Side-chain choices for a minibinder against Moritella prephenate dehydrogenase

The target is prephenate dehydrogenase from Moritella, or possibly one domain of it: MTNQQLHEQLTAQLKGFYHPAIEADEFLTLLSKRKMGKFSAIFAADSGFKANSNRFLPYMEELVDDQQALPKTDEDGFDVAIATFLGKLQQMHTVLGQFSEQLKEKKQSKPSNIGE

The starting design is a minibinder of 93 residues: SNGVRVELRVEDAPNGKVLVTRRVTDARGEVTLRAIVEPKHAPIAAFLRKLAAKMEQAEEARKRGEPGAEETLAFLGQLASILFNRVYARNQQ

Backbone model:
């Protein structure tokens, strides 16, 4: 296991979040334009995220920065940094997965009752 | 599909060490590897403990047929493998 192999795996995980995050943010913007509720921050202050946003992409940018700031795997501080980073990844996966599931069920108002 | 299973077990061991067991089961069979986390690497052991608990919860959700549980297990398994491979490499010296 090399530092390069670790970062390749982490990058692959982050890349997998971008499309769902963009889609979720578009949905949130649509709801905001239609005044359908009030949006608080996606992650709580005690989540470990420094960003405070009602959209996902600022948190994705923080995760990218966090990855780039990780110590090398044999340096002091790596264990704390990687545990913190993976915990934030897990939180993102959970919340984004919930939004993605809701979006899959989105089209009750679409006229798609026959051909599909 | 349900071809690959990752199980993670984290147990206290003497002298403040932590024994981590990862079992991967797929269509070809099962591979079980073990690694010791030394006390100086406690943050990794603590995270692996939390991860094992979340994987256990996701497995119970999968058994109940809850939607998304298999995706959650697959993701958690990937995280477990990232950290386990690091710990295992340290043990190989």
């Amino acid at each position: 296991m090399t530092n390069q192999q670790l970062h390749e795996q982490l990058t692959a995980q982050l890349k997998g979040f971008y499309h769902p995050a963009i889609e979720a943010d578009e949905f949130l913007t649509l709801l905001s334009k239609r005044k359908m509720g009030k949006f608080s921050a996606i992650f709580a202050a005690d989540s470990g995220f420094k960003a405070n946003s009602n959209r996902f992409l600022p948190y994705m940018e923080e995760l990218v920065d966090d990855q780039q700031a990780l110590p090398k795997t044999d340096e002091d501080g790596f264990d704390v940094a990687i545990a913190t980073f993976l915990g934030k990844l897990q939180q993102m996966h959970t919340v984004l997965g919930q939004f993605s599931e809701q979006l899959k069920e989105k089209k009750q108002s679409k006229p798609s009752n026959i051909g599909e | 599909s349900n071809g690959v299973r990752v199980e993670l077990r984290v147990e206290d061991a003497p002298n403040g060490k932590v024994l981590v067991t990862r079992r991967v089961t797929d269509a070809r069979g099962e591979v079980t590897l073990r690694a010791i986390v030394e006390p100086k690497h406690a943050p990794i052991a603590a995270f692996l403990r939390k991860l094992a608990a979340k994987m256990e919860q996701a497995e119970e959700a999968r058994k109940r047929g809850e939607p998304g549980a298999e995706e959650t297990l697959a993701f958690l398994g990937q995280l477990a493998s990232i950290l386990f491979n690091r710990v295992y490499a340290r043990n190989q010296q």

The site is mostly helical. The binder's first helix and the loop before it lie along target D79, V80, A83, L86, G87 and Q90. Its second helix reaches from target F17, L89 and H93, past Q13 and Q9, to M1, T73 and F78. Every verdict on binding here comes from a computed assessment of the interface, and the structures too are predicted rather than measured. Each step makes one substitution in the running best, initially the starting design.

Would you expect F75N to help this binder engage the target? No, it is predicted to hinder engagement. F75, on the binder's second helix, rests against target Q13, F17, L89, Q90 and H93, while the asparagine variant cannot be placed reliably. A small polar amide is probably a poor replacement for a ring covering this partly hydrophobic patch, and phenylalanine stays.

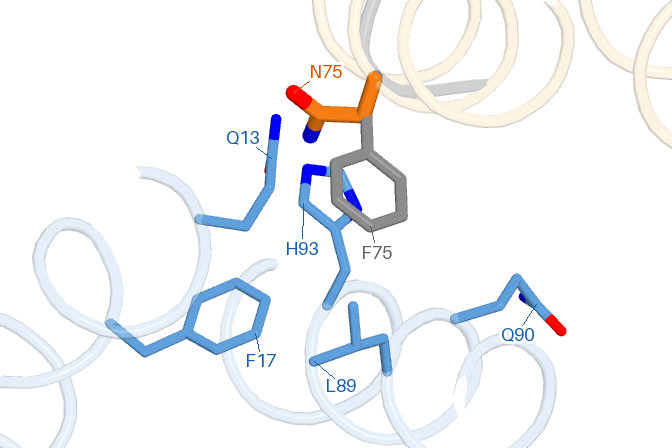
F75N is laid onto the earlier design's pose, with the old side chain gray, the new one orange and target Q13, F17, L89, Q90 and H93 blue. Only one of the repeated predictions is pictured each time, with dashes for its possible hydrogen bonds; the text counts only contacts that most of the models share.

Does L79S make the binder stick better? No, predicted binding gets worse, so leucine is kept. Binder L79, one turn further along, only grazes target L86, L89 and Q90, yet with serine the modelled complex becomes uncertain. The leucine may supply nonpolar bulk that steadies the helix against the target.

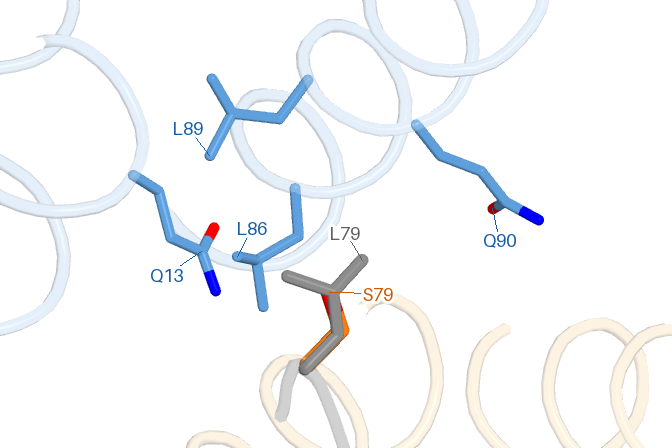
L79S is shown with target Q13, L86, L89 and Q90.

Is the Q78R variant a stronger binder than the running best, or a weaker one? A far stronger one, by prediction, and Q78R is carried forward. The glutamine on the second helix hydrogen-bonds to target Q13, whereas arginine only brushes it in this model. Elsewhere, binder E71 gains a hydrogen bond to target H93. The helix may sit a little differently, but these contacts do not explain so large a gain.

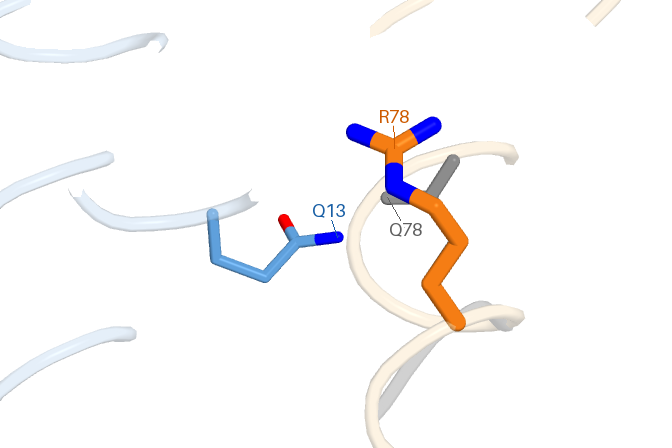
Q78R is shown beside target Q13.

Should A89K help the binder engage? No, it is expected to hinder engagement greatly, and alanine stays. Either residue, late in the second helix, makes only glancing contact with target M1. Binder F75 picks up packing against target Q13, while binder P43 loses its packing against target D79. A long charged side chain might shift the binder, though the local contacts give no clear cause.

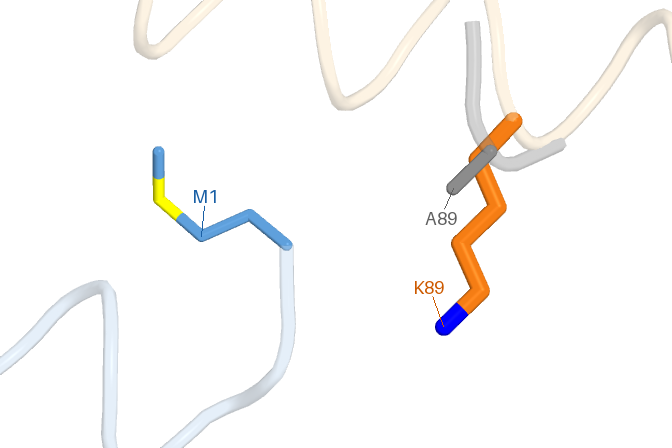
A89K is shown beside target M1.

Does T72M give the binder a better grip? No, it makes predicted binding much worse and is dropped. Binder T72 sits early in the second helix, just within reach of target H93, and the methionine variant has no dependable bound arrangement. There may be too little room for a longer side chain, but that is only a guess.

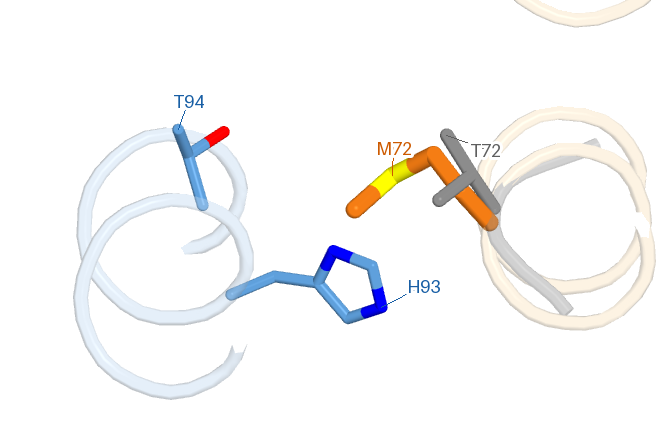
T72M is laid onto the earlier design's pose near target H93 and T94.

Which better describes the F47E variant, stronger than the running best or weaker? Much stronger in the prediction, so F47E joins Q78R. On the first helix, phenylalanine lies against target A83, L86 and G87. Glutamate keeps the A83 contact and adds a hydrogen bond to target Q90. Binder L51, T72 and F75 also gain packing against target Q90, H93 and Q13, respectively. A polar partner for the glutamine's amide, in place of a bulky ring, may let both helices settle better.

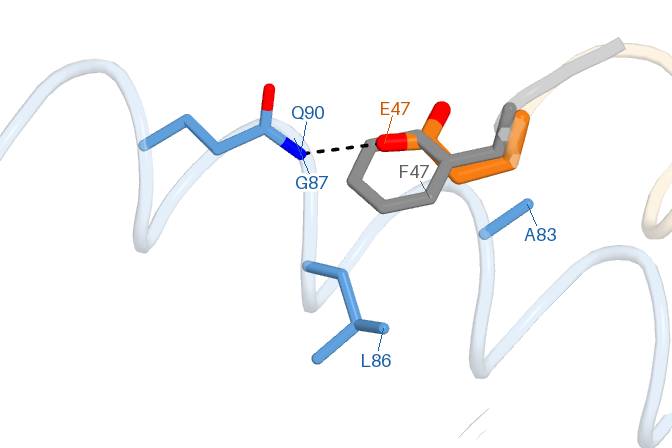
F47E is shown with target A83, L86, G87 and Q90.

Would you expect I82Q to improve engagement? No, the computed effect is a large loss, and isoleucine remains. In the running best, binder I82 on the second helix leans on target L6 and Q9. With glutamine, no trustworthy placement emerges, which suggests that this spot needs a hydrophobic side chain.

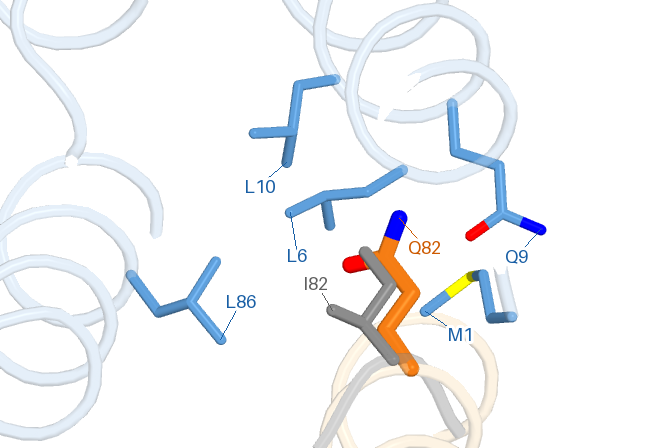
Binder I82Q is laid onto the earlier design's pose among target M1, L6, Q9, L10 and L86.

Does R86I make the binder stick better to the target? Yes, it greatly improves predicted binding, and the running best becomes Q78R+F47E+R86I. Arginine on the second helix contacts target T73 and F78, while isoleucine keeps only F78. Binder R90 now hydrogen-bonds to the backbone of target T73, and binder H41 regains packing against target D79, although binder F75 and L79 lose their packing against target Q13 and L86, respectively. A compact hydrophobe plausibly suits the aromatic ring and leaves the nearby backbone open to R90.

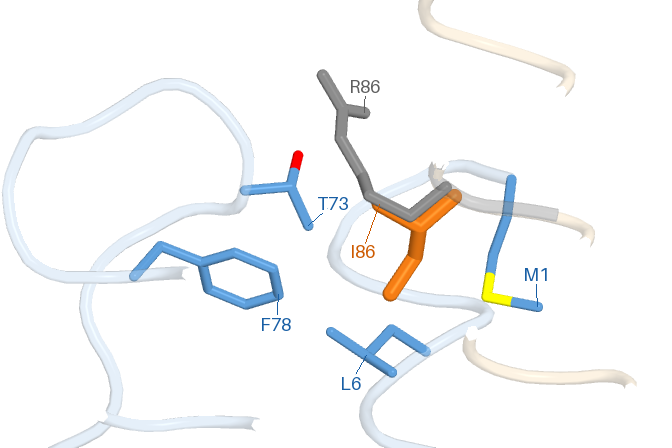
R86I is shown with target M1, L6, T73 and F78.

Is the N85D variant stronger or weaker than the running best? Neither; it is predicted to bind equivalently, and asparagine stays. Both side chains rest against target M1 from the second helix. They are nearly the same shape, and the added negative charge appears to matter little here.

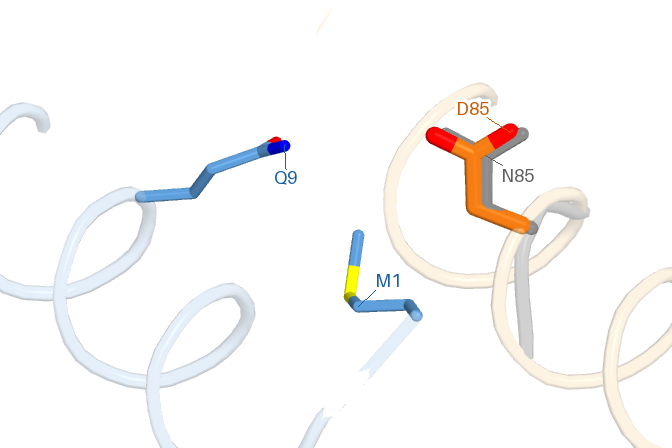
N85D is shown with target M1 and Q9.

Would L79M help this binder engage the target? No, modelled engagement seems unaffected, so leucine is retained. Binder L79 now contacts target Q90, whereas methionine reaches target Q13 and L89. Binder F75 gains packing against target Q13, and binder I82 loses it against target Q9. Taken with the serine result, this suggests that the position needs a sizeable nonpolar side chain but is flexible about its shape.

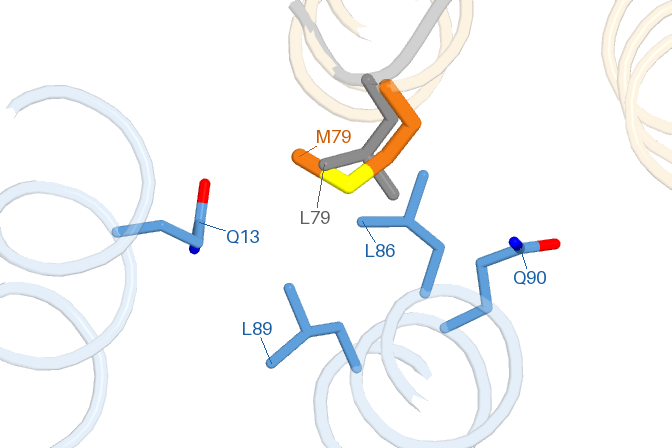
L79M is shown with target Q13, L86, L89 and Q90.

Does N15D tighten the binder's hold? No, predicted binding stays roughly where it was, and the substitution is left out. Binder position 15 lies in a loop, and neither asparagine nor aspartate makes lasting contact with the target, so the new charge has no obvious partner there.

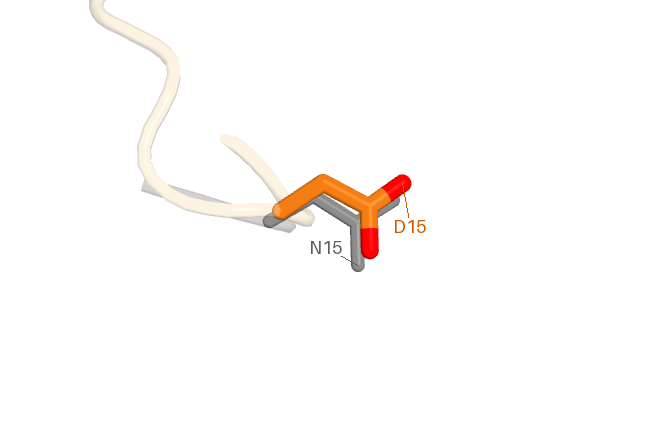
N15D is shown with no target residue close enough to be drawn.

Which better describes the H41D variant, a stronger binder or a weaker one? A weaker one, as computed, so histidine stays. From the loop before the first helix, binder H41 both hydrogen-bonds to target D79 and presses against it. Aspartate gives up those contacts and brings one negative charge close to another, which probably causes repulsion.

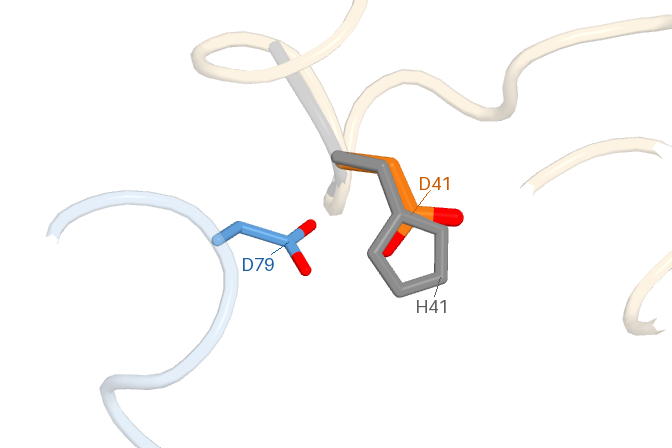
H41D is shown beside target D79.

Would you expect I82W to help engagement? No, it seems unaffected in the prediction, and the running best stands. Binder I82 contacts target Q9, while tryptophan spreads across target M1, Q9, L10, Q13 and L86. Binder F75, L76 and L79 gain packing against target Q13, Q90 and L86, respectively, but binder L51, T72 and F75 lose it against target Q90, H93 and F17. A large hydrophobe evidently fits, with the gains perhaps offset by the losses.

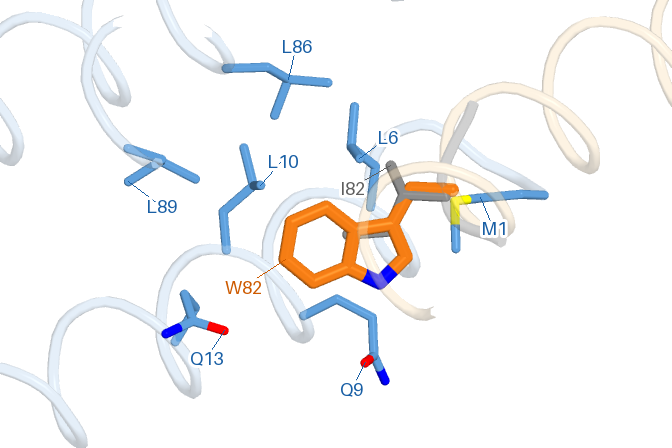
Binder I82W is shown among target M1, L6, Q9, L10, Q13, L86 and L89.

Does R78T make the binder stick better? No, computed binding is about the same, and arginine is kept. In the running best's model, binder R78 now lies against target Q13 and hydrogen-bonds to it. Threonine hardly reaches Q13, and binder T72 loses its packing against target H93. Since this costs so little, neither the positive charge nor that hydrogen bond appears essential in this design.

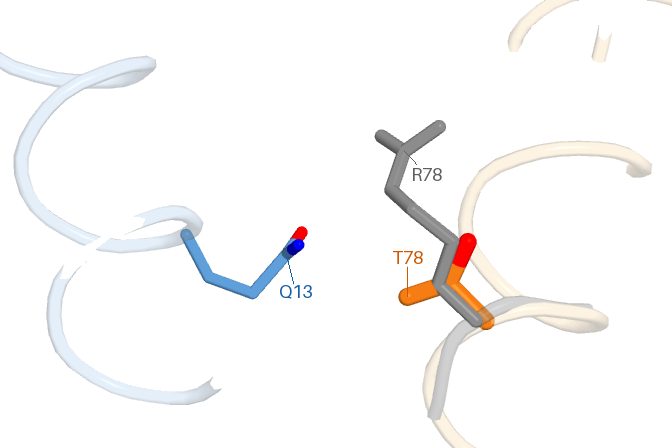
R78T is shown beside target Q13.

Is the R78W variant stronger than the running best, or weaker? Neither; its predicted binding is equivalent, and arginine again stays. Tryptophan trades the hydrogen bond to target Q13 for one to Q9, and covers target Q9, L10, Q13 and L89. Binder K54 and L76 gain packing against target Q90, as does binder F75 against target Q13. Meanwhile, binder E47 loses its hydrogen bond to Q90, and binder L51 and T72 lose their packing against target Q90 and H93. The interface seems to rearrange without net benefit.

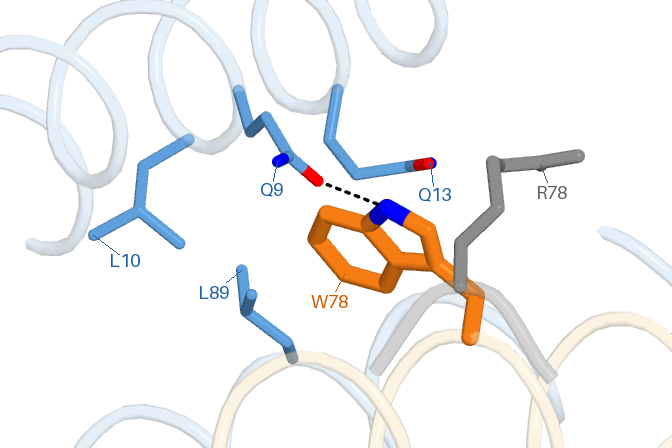
R78W is shown with target Q9, L10, Q13 and L89.

Should P43L help the binder engage the target? No, little change is predicted, and proline remains. At the start of the first helix, proline sits against target D79 and V80, and leucine extends that contact to target A83. However, binder H41 loses packing against target D79, while binder E47 loses its hydrogen bond and L51 its packing at target Q90. These changes may cancel out.

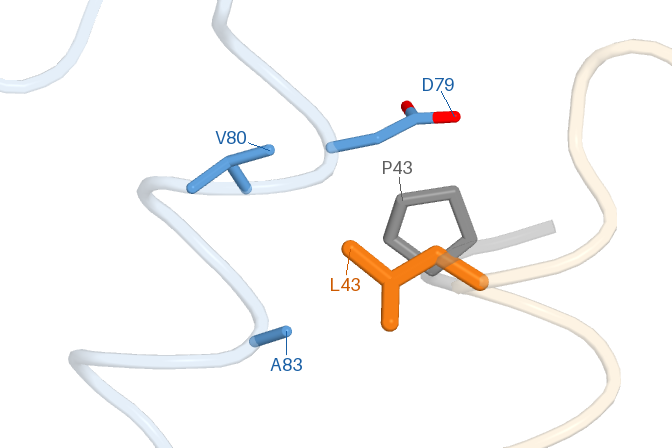
P43L is shown with target D79, V80 and A83.

Does I44V improve the binder's grip? No, modelled binding stays roughly level, so isoleucine is kept. Both branched side chains meet target D79 from the first helix, although binder L51 loses its packing against target Q90 in the variant. The extra carbon of isoleucine appears to contribute little.

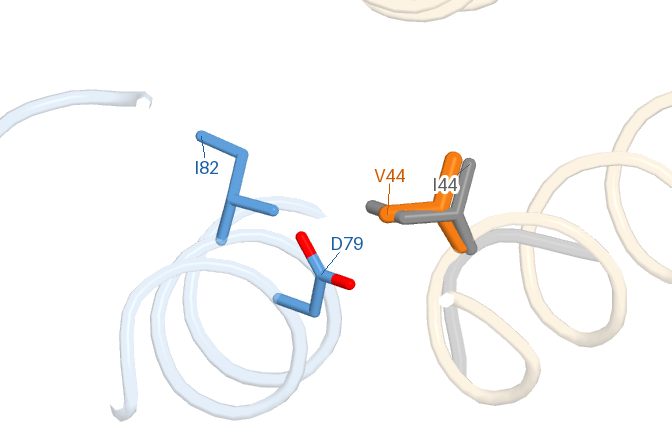
I44V is shown with target D79 and I82.

Which better describes the I82K variant, stronger or weaker? Far weaker, by prediction, and it is set aside. Binder I82 contacts target Q9, while lysine touches target M1, Q9 and L10. Binder I44 gains packing against target F78 and I82, and binder F75 against target Q13, but binder H41, L51 and T72 lose it against target D79, Q90 and H93, respectively. Given the glutamine and tryptophan results, the likely cost is placing a strongly polar group among nonpolar neighbours.

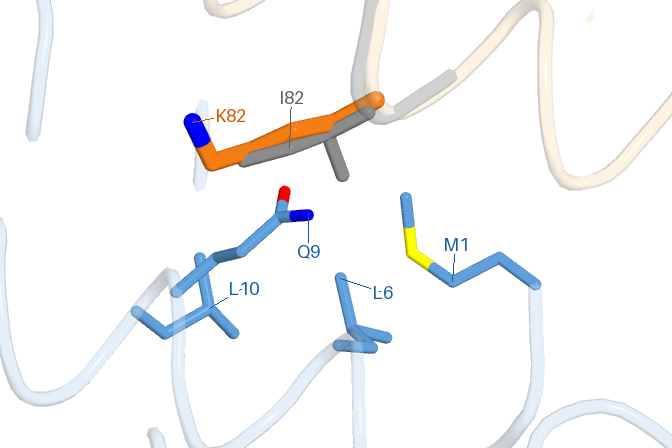
Binder I82K is shown with target M1, L6, Q9 and L10.

The best design overall is F47E+Q78R+R86I, which has a confidently modelled interface and is predicted to bind far better than the start: SNGVRVELRVEDAPNGKVLVTRRVTDARGEVTLRAIVEPKHAPIAAELRKLAAKMEQAEEARKRGEPGAEETLAFLGRLASILFNIVYARNQQ

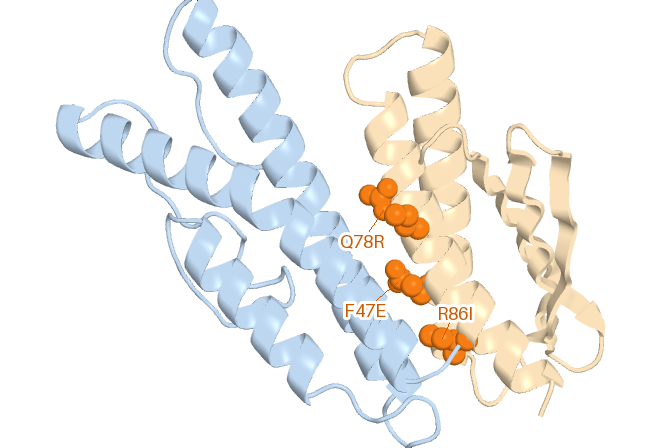
The whole final complex is shown with the target pale blue, the binder pale orange and the side chains of F47E+Q78R+R86I as orange spheres.

What does this target want from a binder? Along the binder's second helix, the predictions favor a hydrophobic face: phenylalanine at 75 against target F17, L89, Q90 and H93, leucine or methionine at 79, isoleucine or tryptophan at 82 near target Q9, and isoleucine at 86 against target F78. Binder L83 continues that face against target I82 and L86, though no step tests it. At binder position 78, arginine is strongly favored over glutamine, but threonine and tryptophan later match it, so no single chemistry stands out.

Around that face, the predictions favor matched polar partners, with binder E47 toward target Q90 and binder H41 toward target D79. The final model also has binder K54 hydrogen-bonding to target Q90, and binder R90 forming a salt bridge with target D79 and a hydrogen bond to the backbone of target T73, though neither position is varied. Binder positions 15, 43, 44 and 85 tolerate the substitutions tried.

The predictions argue against an acid at binder position 41, small polar residues at 75 or 79, and glutamine or lysine at 82. They also strongly disfavor methionine at 72 and lysine at 89, even though the residues being replaced scarcely meet the target in those comparisons. A light contact does not mean that a position is free to change, and a broader one does not by itself improve predicted binding.